The target was ribosomal protein L27 from rosid plants, a component of the large (60S) ribosomal subunit. The site in question combined strands, loops and a short stretch of helix, and took in both ends of the chain.

Target sequence: MVKFLKPNKAVIVLQGRYAGRKAVIIRAFDDGTRDRPYGHCLVAGIKKYPSKVVKRDSAKKTAKKSRVKAFVKMVNYQHVMPTRYTLDVDLKDAVTVESLQAKDKKVAALKETKKRLEERFKTGKNRWFFTKLRF

Starting nanobody (VHH): EVQLVESGGGVVQPGGSLRLSCAASGFFSDEYTMSWVRQAPGKGPEWVSWIYPEGDKIFYADSVKGRFTISRDNSKNTLYLQMNSLRPEDTALYYCATDSGSEDSLFSSSQGTLVTVSS

Computed backbone of the complex, before any changes:
């Protein structure tokens, strides 16, 4: 296993539609697979970041601001940059390789991923993950 | 305090070369992922090269592979990008970045140095 590309490792996607986006590794394939004979990983990440929530906001307003859009993707190791951070949101049973093989399975995985990421955001933990990178 | 200071940008003709430097302070650069990122006018960021901690893995974007070389001098705590065979599409603001930032930010980055490739 590549030392810095392990499950729960936070990474930055470096190419494609989601370049610059934060994601977490769900599963790693250091030796590749038949379909992808190179190191790659299954990631879930933030497509649309939540808004800042303030203490005086109502419960309804807080819920609206806490919305997250997620993505799930199989990514070549050469297209992610590992960070020193981990994100311990359990997504293993929500997002699998099978989840990416059909549209309905992918939609279901995205819905559950969104739910679990929103729950983590509302705790106030891992703010670094839910904050858009700025350059 | 984490700081990154880059230098080496300028104007060069197509086919020319430049070497960018990024001096790091407040952390040891061989303990963190270090990267070179560029941003062309009106475009989003593009990671052009990165090096993993302990220097055992080096990666390049396809657009620069074979032309750019990342390296690190641990005695000077400095990251380098040697850019050869420069093309007009390499024109961008170049900056270095690391994941040694604060808890509220995953990333620390330099201010950038402009590279212009034109005839």
């Amino acid at each position: 296993m590549v030392k810095f590309l392990k499950p729960n490792k936070a990474v930055i996607v470096l190419q494609g539609r989601y370049a610059g986006r934060k994601a977490v590794i769900i599963r790693a394939f250091d030796d590749g697979t038949r379909d992808r004979p190179y190191g790659h990983c299954l990631v879930a990440g933030i497509k649309k970041y939540p808004s800042k929530v303030v203490k005086r906001d109502s419960a309804k307003k807080t819920a609206k601001k806490s919305r997250v859009k997620a993505f799930v993707k199989m990514v070549n190791y050469q297209h992610v940059m590992p960070t020193r951070y981990t994100l311990d949101v359990d997504l293993k049973d929500a997002v699998t390789v099978e989840s990416l093989q059909a549209k309905d399975k992918k939609v279901a995985a995205l819905k559950e991923t969104k739910k679990r990421l929103e729950e983590r955001f509302k705790t106030g933990k891992n703010r670094w993950f839910f904050t858009k990178l700025r350059f | 305090e984490v700081q990154l200071v880059e230098s080496g940008g300028g104007v060069v003709q197509p086919g020319g070369s430049l070497r960018l430097s990024c001096a790091a302070s407040g952390f040891f650069s061989d303990e963190y992922t270090m990267s070179w990122v560029r941003q062309a006018p009106g475009k989003g960021p593009e990671w052009v090269s990165w090096i993993y901690p302990e220097g055992d893995k080096i990666f390049y974007a396809d657009s620069v592979k074979g032309r750019f070389t990342i390296s690190r001098d641990n005695s000077k705590n400095t990251l380098y990008l040697q850019m050869n065979s420069l093309r007009p599409e390499d024109t961008a603001l170049y900056y270095c970045a690391t994941d040694s930032g604060s808890e509220d930010s995953l990333f620390s980055s330099s201010q950038g140095t402009l590279v212009t490739v034109s005839s």

Numbering runs sequentially along each chain and follows no antibody scheme. All structures and binding changes were computed from predicted interfaces, and none was measured.

In the first trial, the verdict on the nanobody mutations E103→G + D104→N was unchanged predicted binding. The starting design had no reliable placement on the target, and removing two negative charges did not give it one.

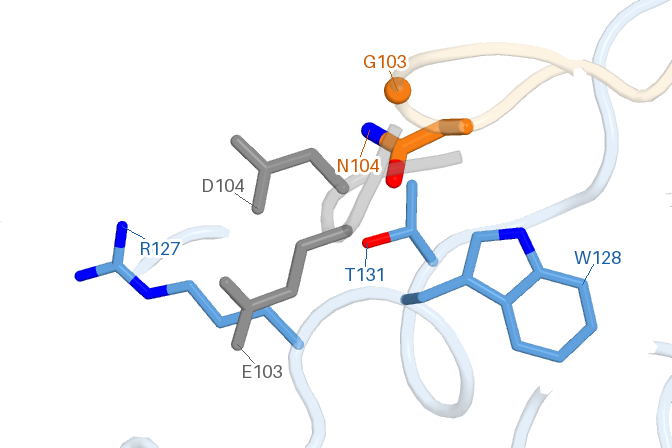
E103→G + D104→N near target R127, W128 and T131, with the old binder laid onto the new pose, old side chains in gray, new ones in orange and target residues in blue. These views use one predicted model apiece and draw its polar contacts as dashes; a bond that most other predictions lack is treated as absent in the text.

Variant E103→L + L106→Q showed no change in computed affinity. Adding a leucine at one point in CDR3 and removing one at another still left the binding mode undefined.

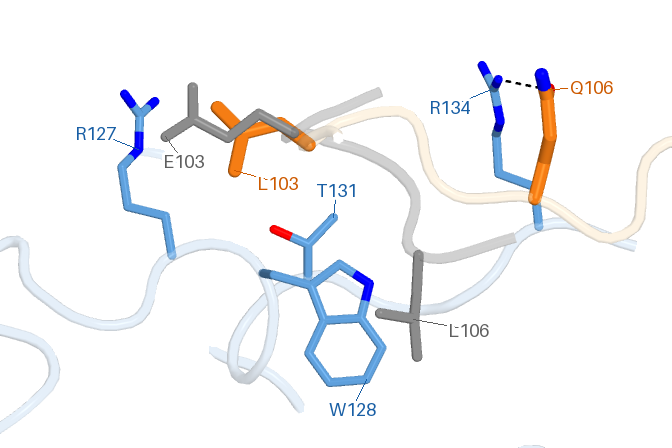
E103→L + L106→Q near target R127, W128, T131 and R134, with the old binder superposed on the new pose.

With E54→R + F59→P, predicted binding stayed put. A charge reversal and the loss of an aromatic ring around CDR2 produced no convincing complex, so the starting design was retained.

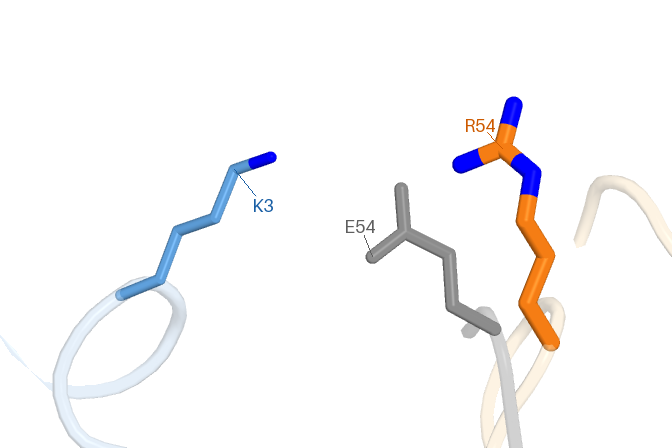
E54→R beside target K3.

The verdict on Y32→S + K57→Y was improved binding in the model. The nanobody now took up a definite position, with Y57 against target F4 and S32 just grazing target R84. An aromatic ring plausibly suited that phenylalanine better than a charged lysine, although removing the bulk at binder position 32 may also have helped. Both mutations were carried forward in the best design so far.

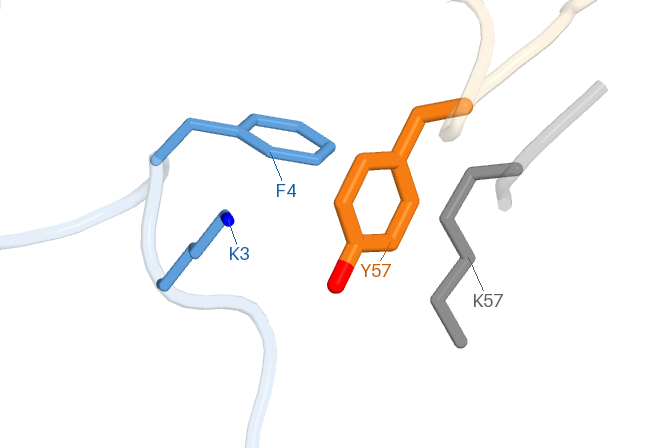
K57→Y beside target K3 and F4.

Variant Y57→R + G101→Y showed a loss in predicted affinity. Binder Y57 had rested on target F4, while G101 had only brushed target Y85, and after the change the complex could no longer be placed reliably. Putting a positive charge back in place of the ring was the likelier cause, though the pair did not isolate it.

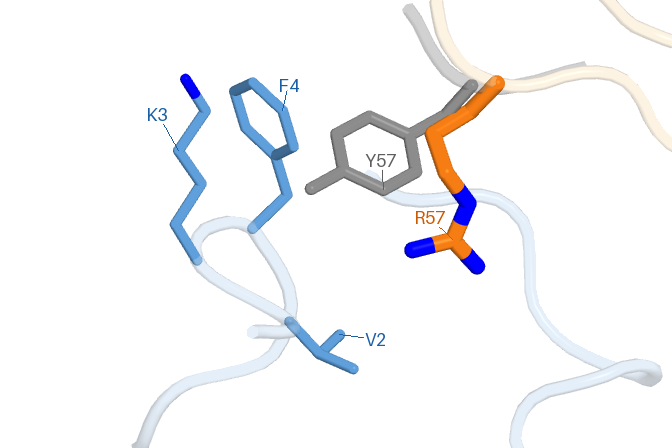
Y57→R beside target V2, K3 and F4.

With W50→M + S100→E, modelled binding stayed about level. Binder W50 had lain against target M81 and P82, and in a shifted pose the methionine met target L14 and M81. Binder E100 formed a salt bridge with target R84, which the serine had scarcely reached. Elsewhere, binder Y52 gained a hydrogen bond to the backbone of target V80, while binder S29 and T33 lost theirs to target R84 and P82. Gains and losses apparently cancelled, and neither mutation was kept.

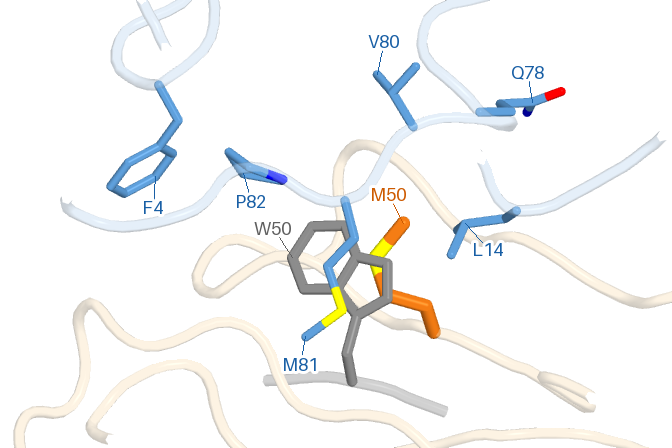
W50→M among target F4, L14, Q78, V80, M81 and P82.

For S29→F + P53→L + I58→K + S105→R, the verdict was stronger predicted binding. The mutated residues explained little: F29 gave up the serine's hydrogen bond to target R84, L53 and K58 made no lasting contact, and R105 brought a positive charge close to target R134. The benefit may have been indirect, since binder W50 gained a hydrogen bond to the backbone of target V80, and binder F59 and D99 settled against target Q78 and R84, respectively. All four mutations entered the best design so far.

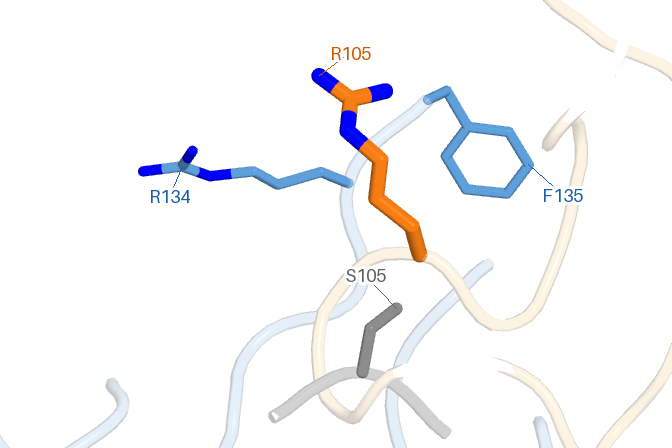
S105→R near target R134 and F135, with the old binder overlaid on the new pose.

Variant D99→S + F107→I lost affinity in the calculation. Binder D99 had leaned on target T83 and R84 and hydrogen-bonded to the backbone of the latter. The serine kept target T83 and made a backbone hydrogen bond to target W128, but let go of the arginine. Binder F107 had packed against target F135, whereas isoleucine only skimmed target R134. Either the missing carboxylate or the missing aromatic contact could have accounted for the decline.

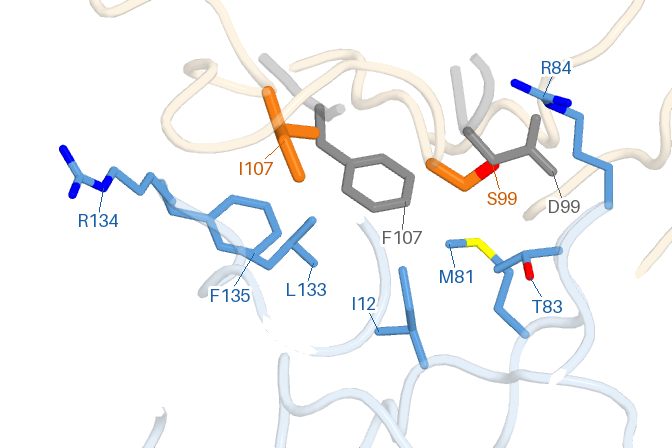
D99→S + F107→I with target I12, M81, T83, R84, L133, R134 and F135.

With E54→D + G101→Y, predicted binding went up sharply. Neither position held a steady contact with the target before or after, so the contacts did not explain the gain. Replacing a flexible glycine may have restrained CDR3, or the shorter acid may have suited CDR2, but both ideas are conjecture. The pair was carried forward, and the presence of Y101 here added to the suspicion that Y57→R had caused the earlier loss.

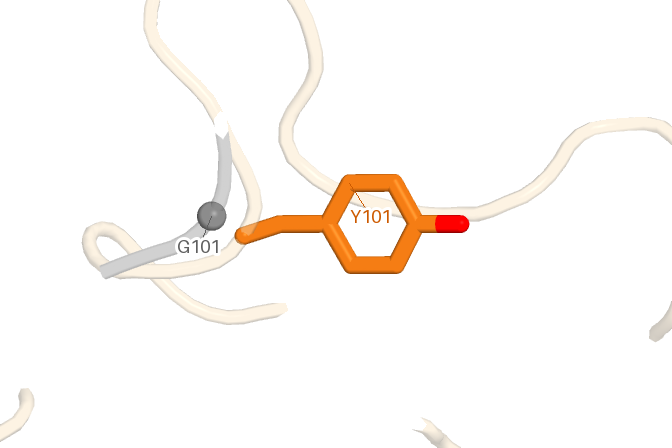
G101→Y, with no target residue close enough to be drawn.

The verdict on W50→I + R105→V was greatly reduced binding in the model. Binder W50 had spanned target F4, M81 and P82 while hydrogen-bonding to the backbone of V80, and binder R105 had lain along target R134 despite their like charges. The variant had no dependable pose. Isoleucine offers neither the broad face nor the NH donor of an indole, which probably mattered, though the arginine's packing was removed too.

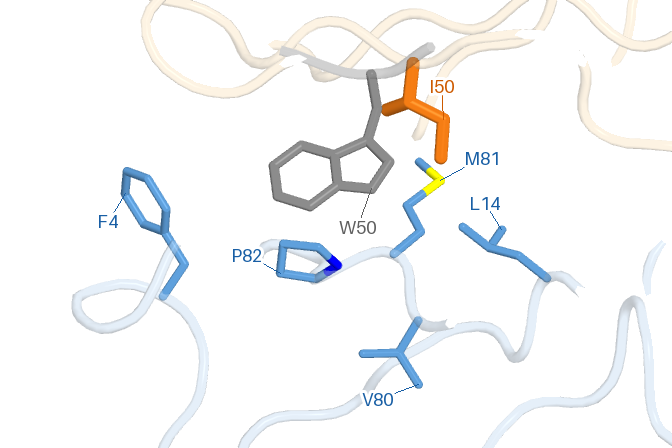
W50→I among target F4, L14, V80, M81 and P82.

Variant W50→V + Y52→A showed a large loss in computed affinity. Valine reached only target L14 and M81, and alanine kept target F4 but lost the tyrosine's contact with target P82. The pose shifted, bringing binder V37 and W47 onto target F135 and L133 while parting binder Y57 from target F4. Two small side chains apparently could not cover the hydrophobic surface that the rings had occupied.

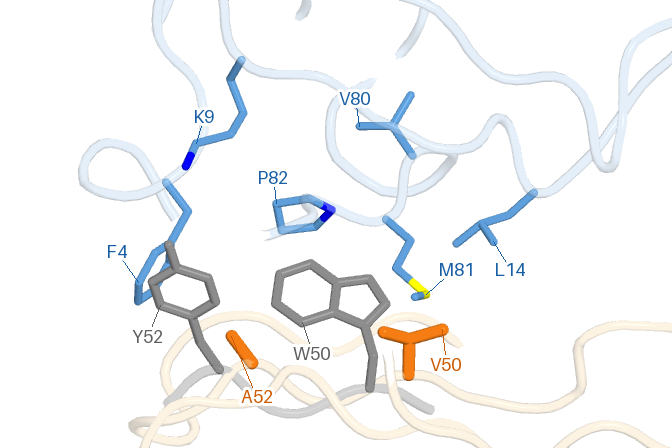
W50→V + Y52→A with target F4, K9, L14, V80, M81 and P82.

With T33→S + W50→R + F59→W + S102→E, predicted binding fell steeply, and no trustworthy pose remained. Binder T33 had touched target M81 and hydrogen-bonded to the backbone of P82, binder F59 had covered target L14 and Q78, and binder S102 had just reached target W128. An arginine in the tryptophan's nonpolar seat was the obvious suspect, but the four mutations could not be judged separately.

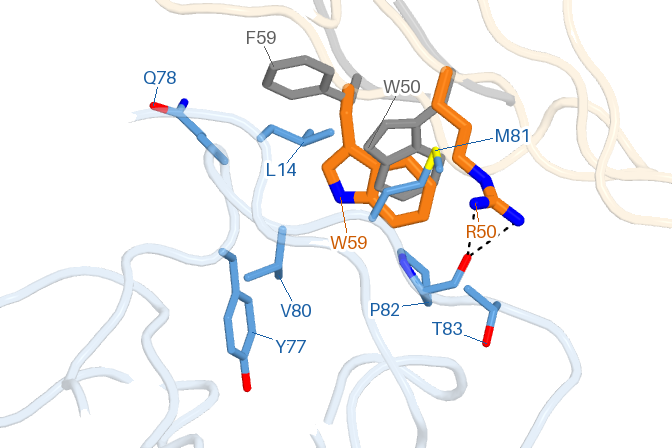
W50→R + F59→W with target L14, Y77, Q78 and V80 through T83.

The verdict on T33→Y + R105→K was much weaker predicted binding. Lysine reproduced the arginine's contact with target R134, which pointed suspicion at binder position 33. There the tyrosine lay on target P82 and T83, giving up the threonine's hydrogen bond and its contact with target M81. Binder Y52 also came off target P82, and binder D99 lost its packing against target R84, as though the larger ring had crowded its neighbours.

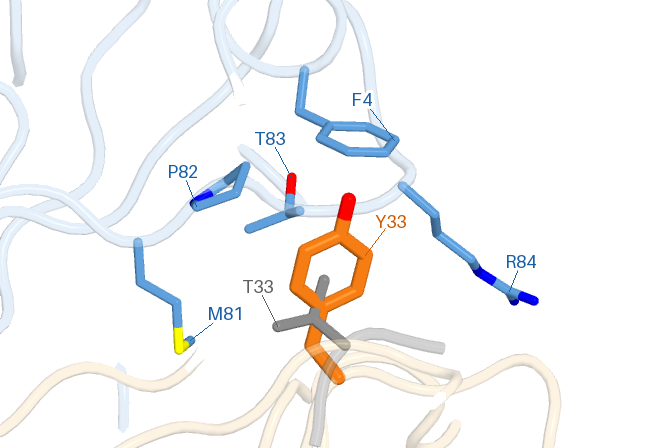
T33→Y with target F4 and M81 through R84.

Variant F28→T + R105→N showed a loss in modelled affinity. Binder position 28 made no persistent contact in either form, while N105 only grazed target L133 and R134. The long arginine side chain may have been worth more in packing than it cost in repulsion, although an effect of T28 on loop shape could not be excluded.

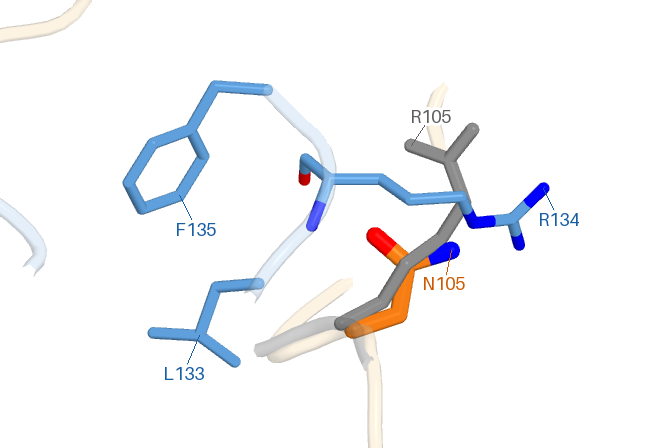
R105→N beside target L133, R134 and F135.

With T33→V + L53→T + R105→N + L106→F, predicted binding went far down. Valine, lacking threonine's hydroxyl, kept target M81 but lost the hydrogen bond to target P82. Binder L106 had nestled against target I12 and L133, whereas phenylalanine merely brushed target R134, and binder T53 and N105 made no stable contact. The pose moved, and binder W50 and E103 lost their hydrogen bonds to target V80 and K22. Several of these losses probably contributed.

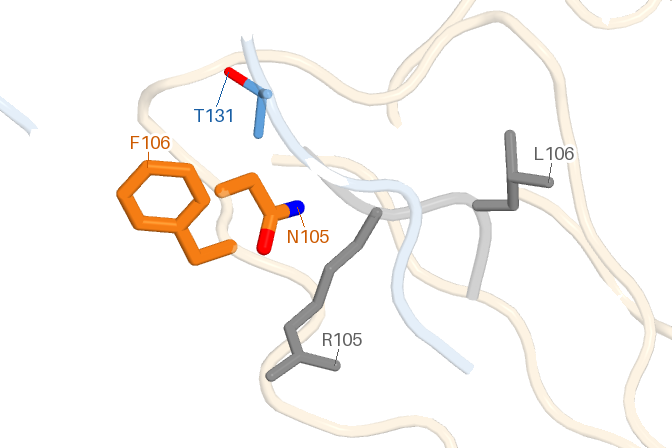
L106→F + R105→N near target T131, with the old binder superposed on the new pose.

The best design overall came from the ninth trial and was predicted to bind far better than the start. It carried S29→F + Y32→S + P53→L + E54→D + K57→Y + I58→K + G101→Y + S105→R.

Final sequence: EVQLVESGGGVVQPGGSLRLSCAASGFFFDESTMSWVRQAPGKGPEWVSWIYLDGDYKFYADSVKGRFTISRDNSKNTLYLQMNSLRPEDTALYYCATDSYSEDRLFSSSQGTLVTVSS

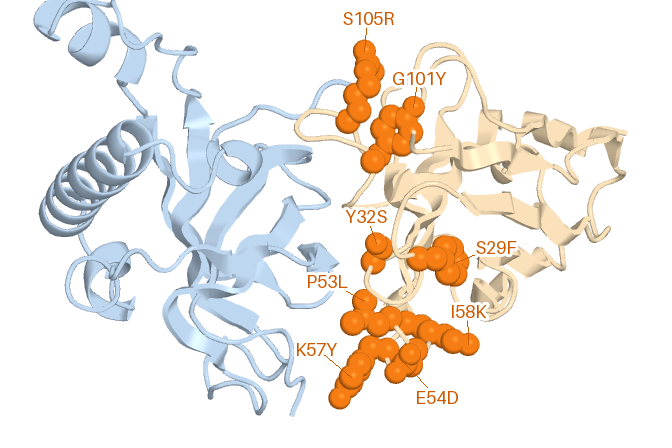
The whole final complex, with the target in pale blue, the binder in pale orange and side chains that differ from the start as orange spheres.

The predictions favored a binder with a broad aromatic face. Binder W50, Y52 and Y57 together covered target F4, M81 and P82, with binder W47 and F59 on target L14. Binder W50 and the small, hydroxyl-bearing T33 also hydrogen-bonded to the target backbone. A further nonpolar group set binder L106 against target I12 and L133, and binder P45, W47 and F107 against target F135. Acidic side chains met the target's arginines: binder E31, E103 and D104 formed salt bridges with R84, R127 and R134, respectively, and binder D99 held the backbone of target R84. A long side chain at binder position 105 appeared useful even beside a like charge.

Since mutations always came in groups, what to avoid is an inference. The predictions disfavored variants with a β-branched or charged residue at binder position 50, although methionine was tolerated there alongside S100→E. They likewise disfavored those with a positive charge at 57, a replacement for threonine at 33, a bulkier residue at 106, or the loss of the acid at 99 or the rings at 52 and 107.